The target is a STAS/SEC14 domain-containing protein from Oceanicaulis.

Target sequence: MPEIGVLRYNITGLETNAETEPGLVNICRRLEAEPQWTGVLFDHSQSQISYTLAEFSERVDYAIKHFPRRVKIAYVFNPQTFVVSARASKLLSSSGIQAQAFPNAKDALDYLVSTENWVRRA

Starting minibinder: SRPDLNFYPPPGEGETEEERERRIEEQREEIKEMVKYISKEYPDDVLRELIEIVKERPFANGPYYIEQFEKVLQ

In silico complex, binder last:
């Protein structure tokens, strides 16, 4: 989705730890090489997870260390991917990376293309 | 302003109010099944963590997720 600066990853099937690690490394390299990307969408709505929460947390730690802070991250979840998506969004946000999890792609994309924080007047 | 993050999705184009209510009810049933699945797979402290995450980072129907998680924890 280059016209809106969003890299979209539609993940399907069974996600294993062995596949997730190299995929994340490649994404980080691409974000460094191609500065036009301001959003990343990880769509987990059609996938299942075979790794543990501990293994997942290690992947999130890698993302915290290597993702450029200019990039917003959105997750789309299903019942099996909700927990990891919710945790990822919290851990990333606590580390200064804008991230959130959504039940559908439309809301995730709306979040990613927002050019500013929603400015709420108190 | 931020739109209604914790309520049901807005009506679809051409969708009647009756059709919208049915879609919302179907989504709620799906959420009940999701919460049931998660409560079997994860301990109560993870469920409590999820409640706090959803409160802090809301999404569509988030309050209903919270309600269902709280019900399971009782």
């Amino acid at each position: 989705m280059p016209e809106i600066g969003v890299l979209r990853y539609n993940i399907t099937g069974l996600e294993t730890n062995a596949e997730t690690e190299p995929g994340l490394v490649n994404i980080c390299r691409r974000l460094e090489a191609e500065p036009q990307w301001t959003g990343v969408l990880f769509d987990h709505s059609q996938s299942q997870i075979s790794y543990t929460l501990a293994e997942f947390s290690e992947r999130v730690d890698y993302a915290i260390k290597h993702f450029p802070r200019r990039v917003k991250i959105a997750y789309v979840f299903n019942p099996q991917t909700f927990v990891v998506s919710a945790r990822a969004s919290k851990l990333l946000s606590s580390s200064g990376i804008q991230a959130q999890a959504f039940p559908n792609a439309k809301d995730a994309l709306d979040y990613l293309v927002s050019t500013e924080n929603w400015v709420r007047r108190a | 302003s931020r739109p209604d993050l914790n309520f049901y999705p807005p009506p679809g184009e051409g969708e009647t109010e009756e059709e919208r209510e049915r879609r919302i009810e179907e989504q709620r049933e799906e959420i009940k099944e999701m919460v049931k699945y998660i409560s079997k797979e994860y301990p109560d402290d993870v469920l409590r963590e999820l409640i706090e995450i959803v409160k802090e980072r809301p999404f569509a129907n988030g309050p209903y997720y919270i309600e269902q998680f709280e019900k399971v924890l009782q």

All structures and changes in binding described here are computed predictions, and none has been checked by experiment.

The first design combines R57I and F59M, and its predicted affinity is lower than that of its parent, the starting binder. In the parent, Arg57 on the second helix hydrogen bonds to the target's Ser93 and Ala99 backbone, while Phe59 in the following loop rests against target Phe77, Phe82 and Pro103. The variant has no reliable bound model. Losing either the polar side chain or the ring could be responsible, and the parent stays.

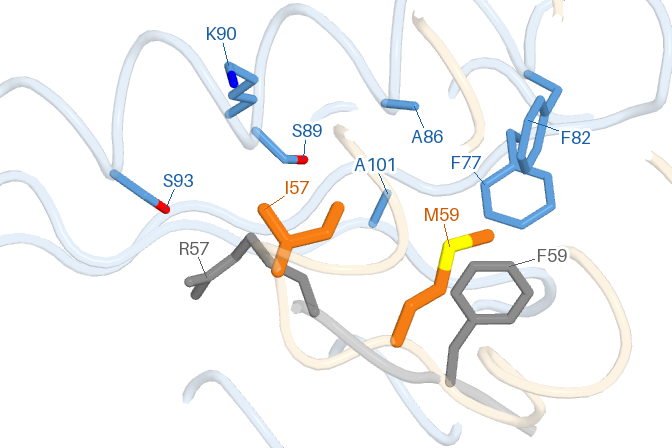
R57I and F59M, with old side chains in gray, new ones in orange, and target residues including Phe77, Phe82 and Ser93 in blue. In every panel, a dashed line is a polar contact in that particular model; the text follows the consensus of the predictions, so the two can differ.

The Y8F substitution is predicted to be neutral for affinity. Neither ring holds a steady target contact from this spot on the binder's first strand, so the hydroxyl seems dispensable in this pose. Elsewhere, binder Phe59 loses touch with target Phe82. The parent is kept.

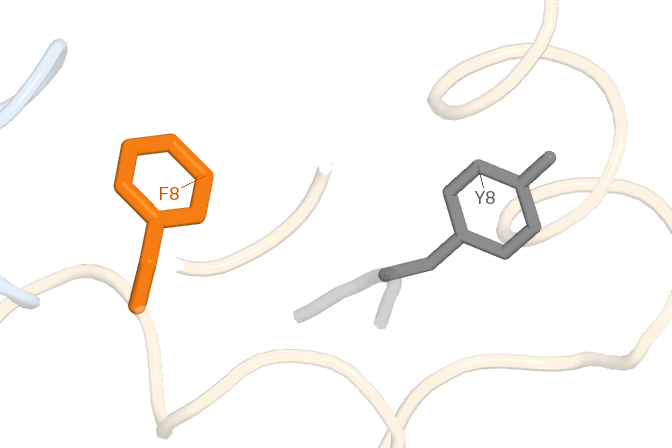
Y8F, with the parent overlaid on the new pose and no target residue near enough to draw.

When R2W and F59D are applied, modelled binding should persist about unchanged. Binder Arg2 lies against target Trp118, whereas Trp2, in a shifted pose, reaches Ile11, Thr20, Ile27 and Phe42. Asp59 gives up the phenylalanine's contacts, and binder Arg23 gains a salt bridge to target Asp107. Gains may be offsetting losses, and neither substitution is carried forward.

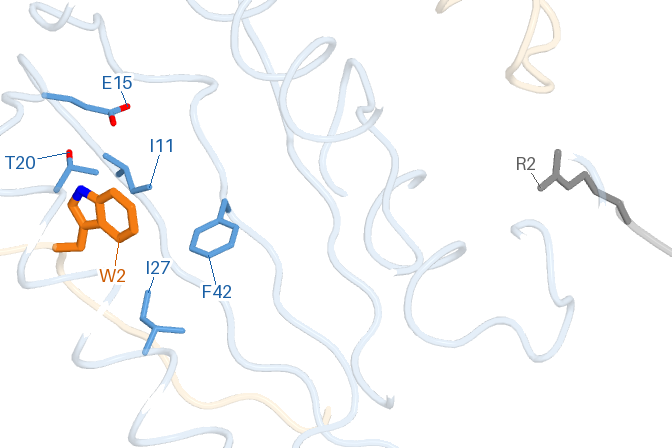
R2W among target Ile11, Thr20, Ile27 and Phe42, with the parent overlaid on the new pose.

The design with I53V and F59L has a lower computed affinity than the parent and is set aside. Ile53, on the binder's second helix, normally fits against Ala86, Arg87 and Lys90 of a target helix. Both replacements are hydrophobic but smaller, so they may leave gaps, although the complex is too uncertain to show this.

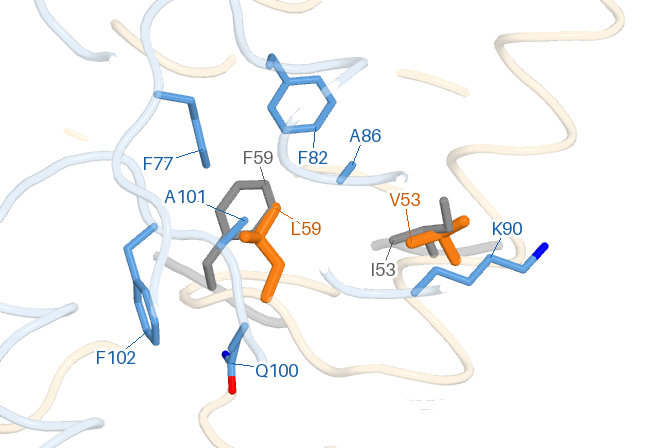
I53V and F59L near target Phe77, Phe82, Ala86 and Lys90.

Together, I53K and F59G greatly reduce predicted affinity, and the parent again stands. No dependable pose emerges. Lysine would bring a positive charge close to the target's Arg87 and Lys90, while glycine would remove the ring and loosen the binder's loop. Either could contribute to the steep drop.

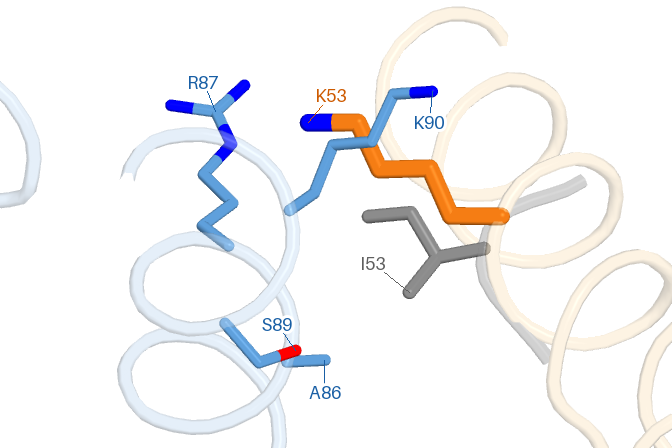
I53K, placed on the parent's pose, beside target Ala86, Arg87 and Lys90.

With Y8F and P58N, binding is expected to strengthen, and this design becomes the parent. Phe8 still has no lasting contact, and Asn58 loses the backbone hydrogen bond that Pro58 makes to target Gln100. Next door, binder Phe59 trades target Phe77 and Pro103 for Ala86 and Ala101, and binder Tyr65 also leaves Phe77. Since Y8F alone is neutral, P58N is the likelier cause, perhaps because a loop without that proline can seat Phe59 better.

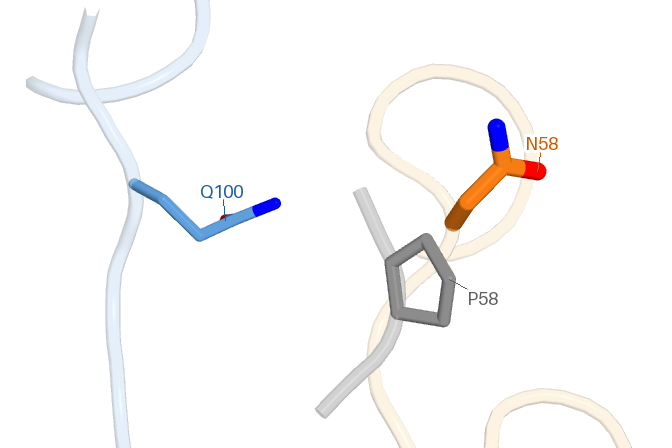
P58N next to target Gln100.

Seemingly, the L5G variant's predicted affinity is the same as the new parent's. Neither leucine nor glycine at this strand position engages the target consistently, which may be why the side chain is not missed. Leu5 is retained.

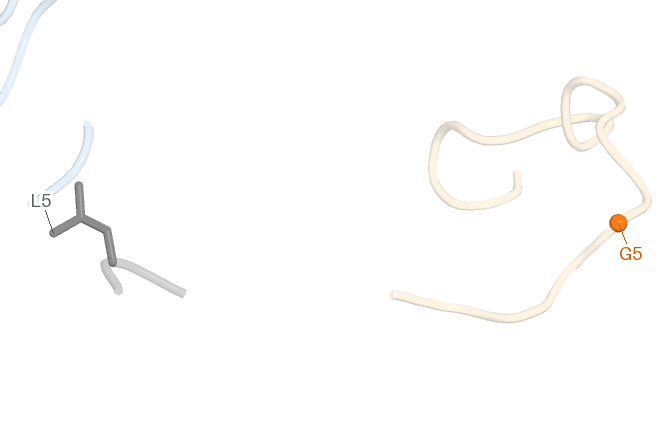
L5G, with the parent superimposed on the new pose and no target residue within drawing range.

The L5D and I38Y substitutions sharply reduce computed affinity and are dropped. Ile38, on the binder's first helix, is one of several hydrophobic residues gathered around target Phe82. A bulky tyrosine could crowd that cluster, but the variant cannot be placed with confidence, and a cost from the new charge at binder position 5 remains possible.

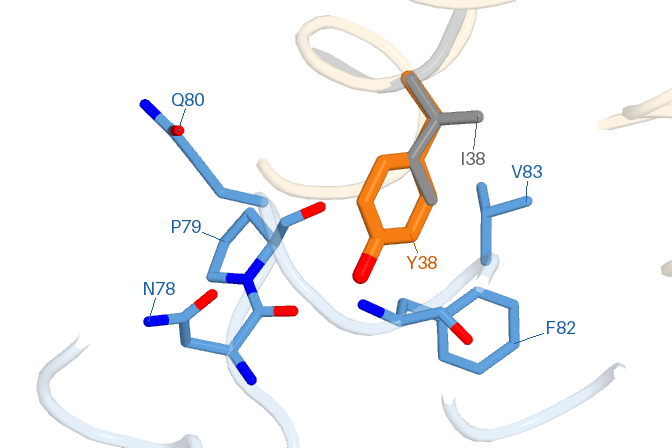
I38Y, placed on the parent's pose, near target Pro79, Phe82 and Val83.

When L5P and R57M are applied, predicted binding holds roughly steady, so the parent remains. Binder position 5 stays unengaged. Met57 loses arginine's hydrogen bonds to target Ser93 and Ala99, but keeps the backbone bond to Gln100 and lies along Ser89, Lys90, Ser93 and Gln100. This suggests that a long, flexible side chain can make up in packing what it lacks in polar bonds.

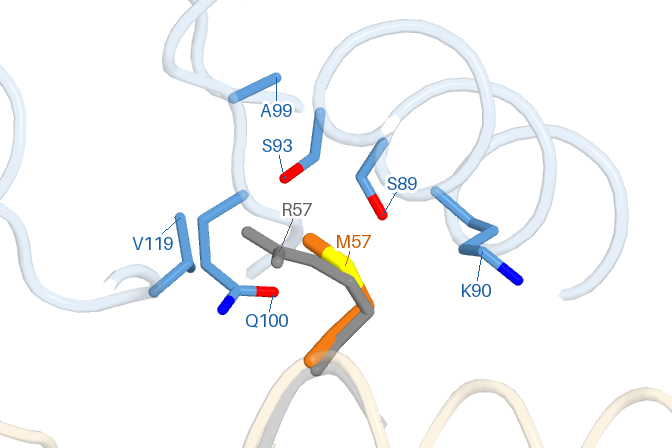
R57M with target Ser89, Lys90, Ser93, Ala99 and Gln100.

The design carrying V54W and R57Y has far lower predicted affinity and is not kept. Binder Val54 only grazes target Phe82, yet that need not mean there is room for tryptophan. Tyrosine at position 57 may also be too rigid to follow the surface as arginine and methionine do. Without a trustworthy pose, both ideas are conjecture.

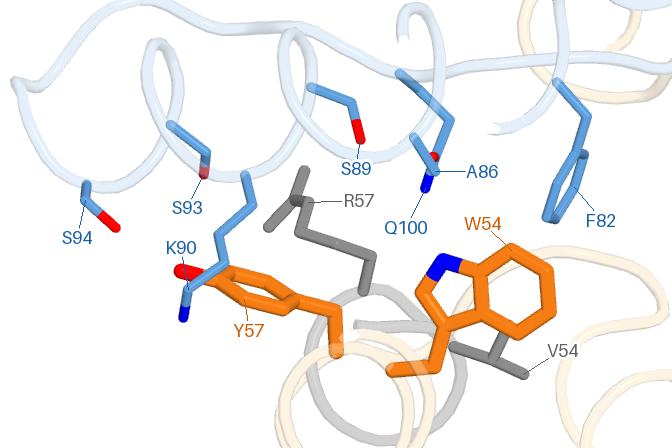
V54W and R57Y, placed on the parent's pose, facing target Phe82, Ala86, Lys90 and Ser93.

The G14D substitution is neutral with respect to modelled affinity and is not adopted here. The pose shifts, but this binder loop position finds no stable partner on the target as either glycine or aspartate.

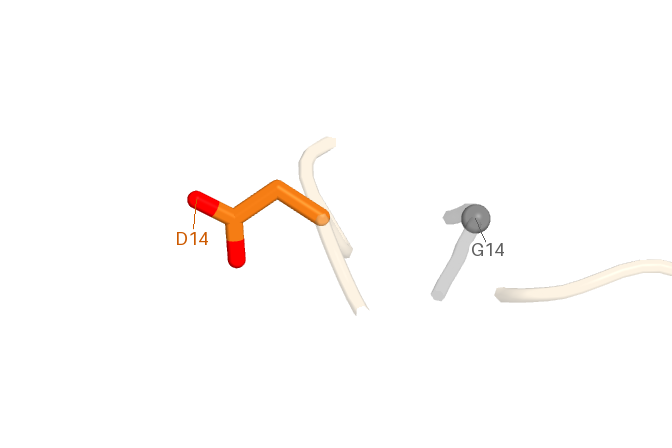
G14D, with the parent overlaid on the new pose and no target residue close enough to show.

With S1M and F7L, binding is expected to weaken, and the parent is unchanged. Neither the binder's first residue nor strand position 7 touches the target steadily, before or after. The pose moves, but the contacts do not explain the loss.

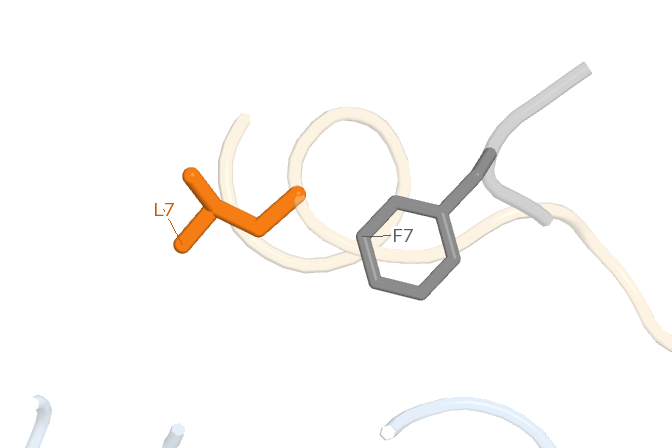
F7L, with the parent superimposed on the new pose and no target residue near enough to appear.

Compared with the parent, the N6D and F59Y variant has lower computed affinity and is set aside. Binder position 6 has no regular contact in either form. Tyr59 keeps target Phe82 and Ala101 but loses Ala86. Binder Ile53 also slips off target Arg87, and binder Arg57 no longer rests against Lys90 and Ser93. The added hydroxyl may unsettle this patch, though Asp6 could share the blame.

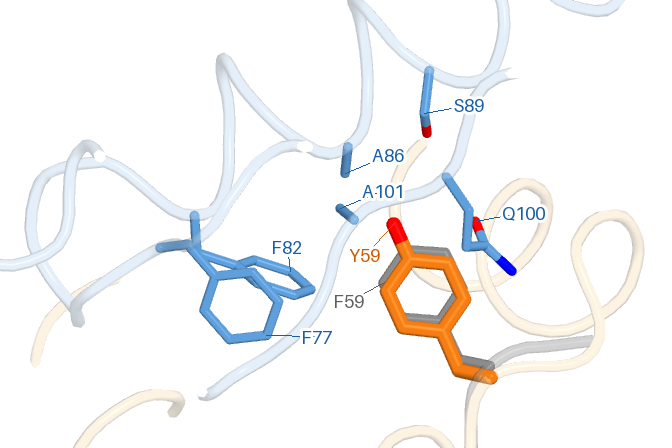
F59Y among target Phe77, Phe82, Ala86 and Ala101.

The P3I substitution enhances predicted affinity and is carried forward. Neither Pro3 in the parent nor Ile3 in the shifted pose makes a persistent target contact, so direct packing does not account for the gain. Isoleucine favors an extended backbone and restores the amide hydrogen that proline lacks, which may help the binder's first strand take shape.

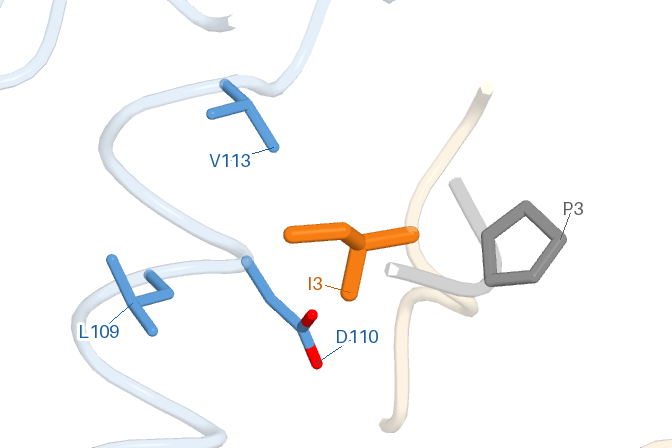
P3I with target Leu109, Asp110 and Val113, and the parent overlaid on the new pose.

When F8Y and G14D are applied, modelled binding should strengthen, making this design the parent. Where Phe8 has no steady contact, Tyr8 pairs its backbone with target Ile4 and sets its ring against Val6 and Leu109. The pose changes, with binder Ser1 meeting target Tyr9, binder Arg2 pairing with the Asn10 backbone, and binder Ile3 touching Leu7. In effect, the binder's strand now extends the target's sheet.

Asp14 remains unengaged, so the contacts point toward Tyr8. However, swaps at each position were neutral alone in earlier parents, and neither is isolated here. The benefit may depend on the combination, or on Ile3 being in place.

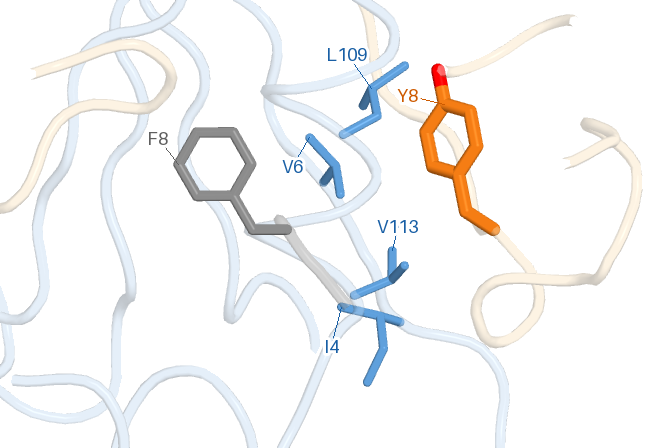
F8Y beside target Ile4, Val6, Leu109 and Val113, with the parent overlaid on the new pose.

The design with N6P and F7N has far lower predicted affinity than this parent and is discarded. Binder Asn6 pairs with the backbone of target Val6, and binder Phe7 nestles against Glu3, Gly5, Gln36 and Trp37. Both replacements lose these contacts, and as the pose shifts, binder residues 1 to 3 let go of their partners too. Proline cannot donate a backbone hydrogen bond, and asparagine lacks the ring's broad surface, so either could unzip the strand.

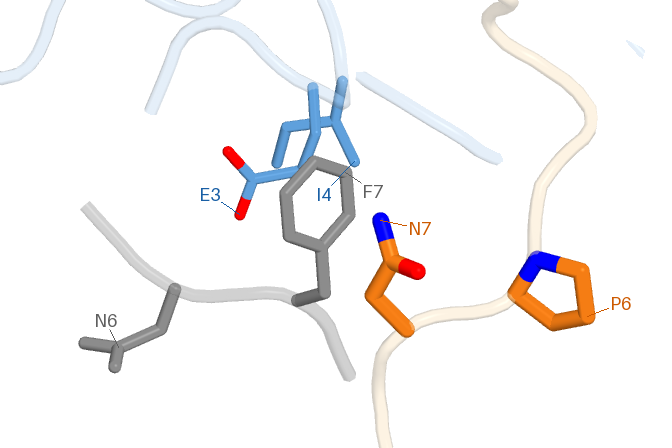
N6P and F7N near target Glu3 and Ile4, with the parent superimposed on the new pose.

The D4E and I53M substitutions reduce computed affinity by a wide margin, and neither is kept. In the parent, Asp4 pairs with the backbone of target Arg8 and hydrogen bonds to Asn10, while Ile53 sits against target Ala86, Arg87 and Lys90. Glutamate may overreach the Asn10 bond, and methionine may fit less snugly than branched isoleucine. With no convincing bound model and no single variants, their effects cannot be separated.

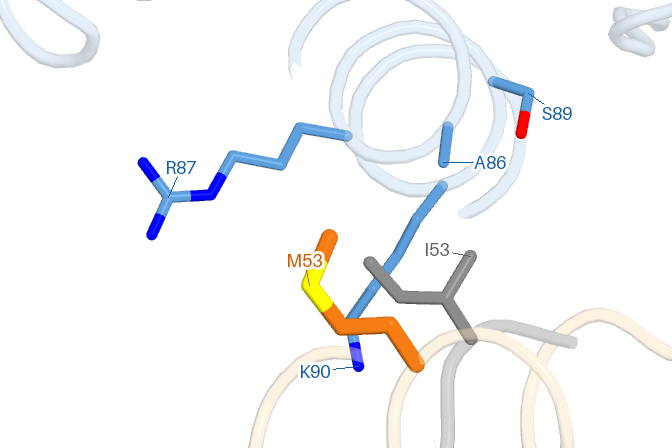
I53M, placed on the parent's pose, beside target Ala86, Arg87 and Lys90.

The best design overall is the one produced by F8Y and G14D, and it is predicted to bind far better than the start. It differs from the start by P3I, G14D and P58N, with position 8 back to tyrosine.

Final sequence: SRIDLNFYPPPGEDETEEERERRIEEQREEIKEMVKYISKEYPDDVLRELIEIVKERNFANGPYYIEQFEKVLQ

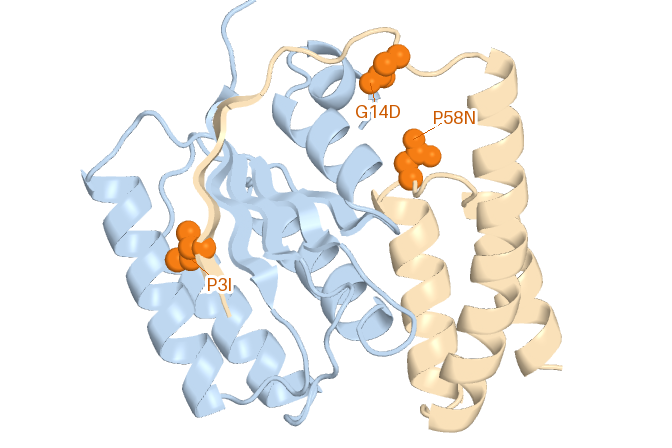
The final complex, with the target in pale blue, the binder in pale orange and the side chains changed by P3I, G14D and P58N as orange spheres.

The predictions favor a binder that holds two surfaces of this target. One centers on target Phe82, surrounded by the binder's hydrophobic and aromatic Met34, Ile38, Leu50, Phe59, Tyr65 and Phe69. Alongside, binder Ile53 covers target Ala86, while the acidic Glu49 and Glu56 form salt bridges with target Arg87 and Lys90. Binder position 57 appears to suit a long, flexible residue such as arginine or methionine, and position 58 does better with asparagine than proline.

The other surface is the target's strand from Ile4 to Asn10. Here the models favor backbone pairing through binder positions 2, 4, 6 and 8, with aliphatic side chains at 3 and 5, aspartate at 4, and aromatic rings at 7 and 8. Tolerance seen at these positions before the strand pairs may not carry over afterward.

The predictions argue against proline at binder position 3. With less certainty, because the substitutions come in pairs, they also disfavor proline at 6, losing the ring at 7, bulky aromatics at 38, 54 or 57, replacing Ile53, and giving up Phe59 without gaining contacts elsewhere.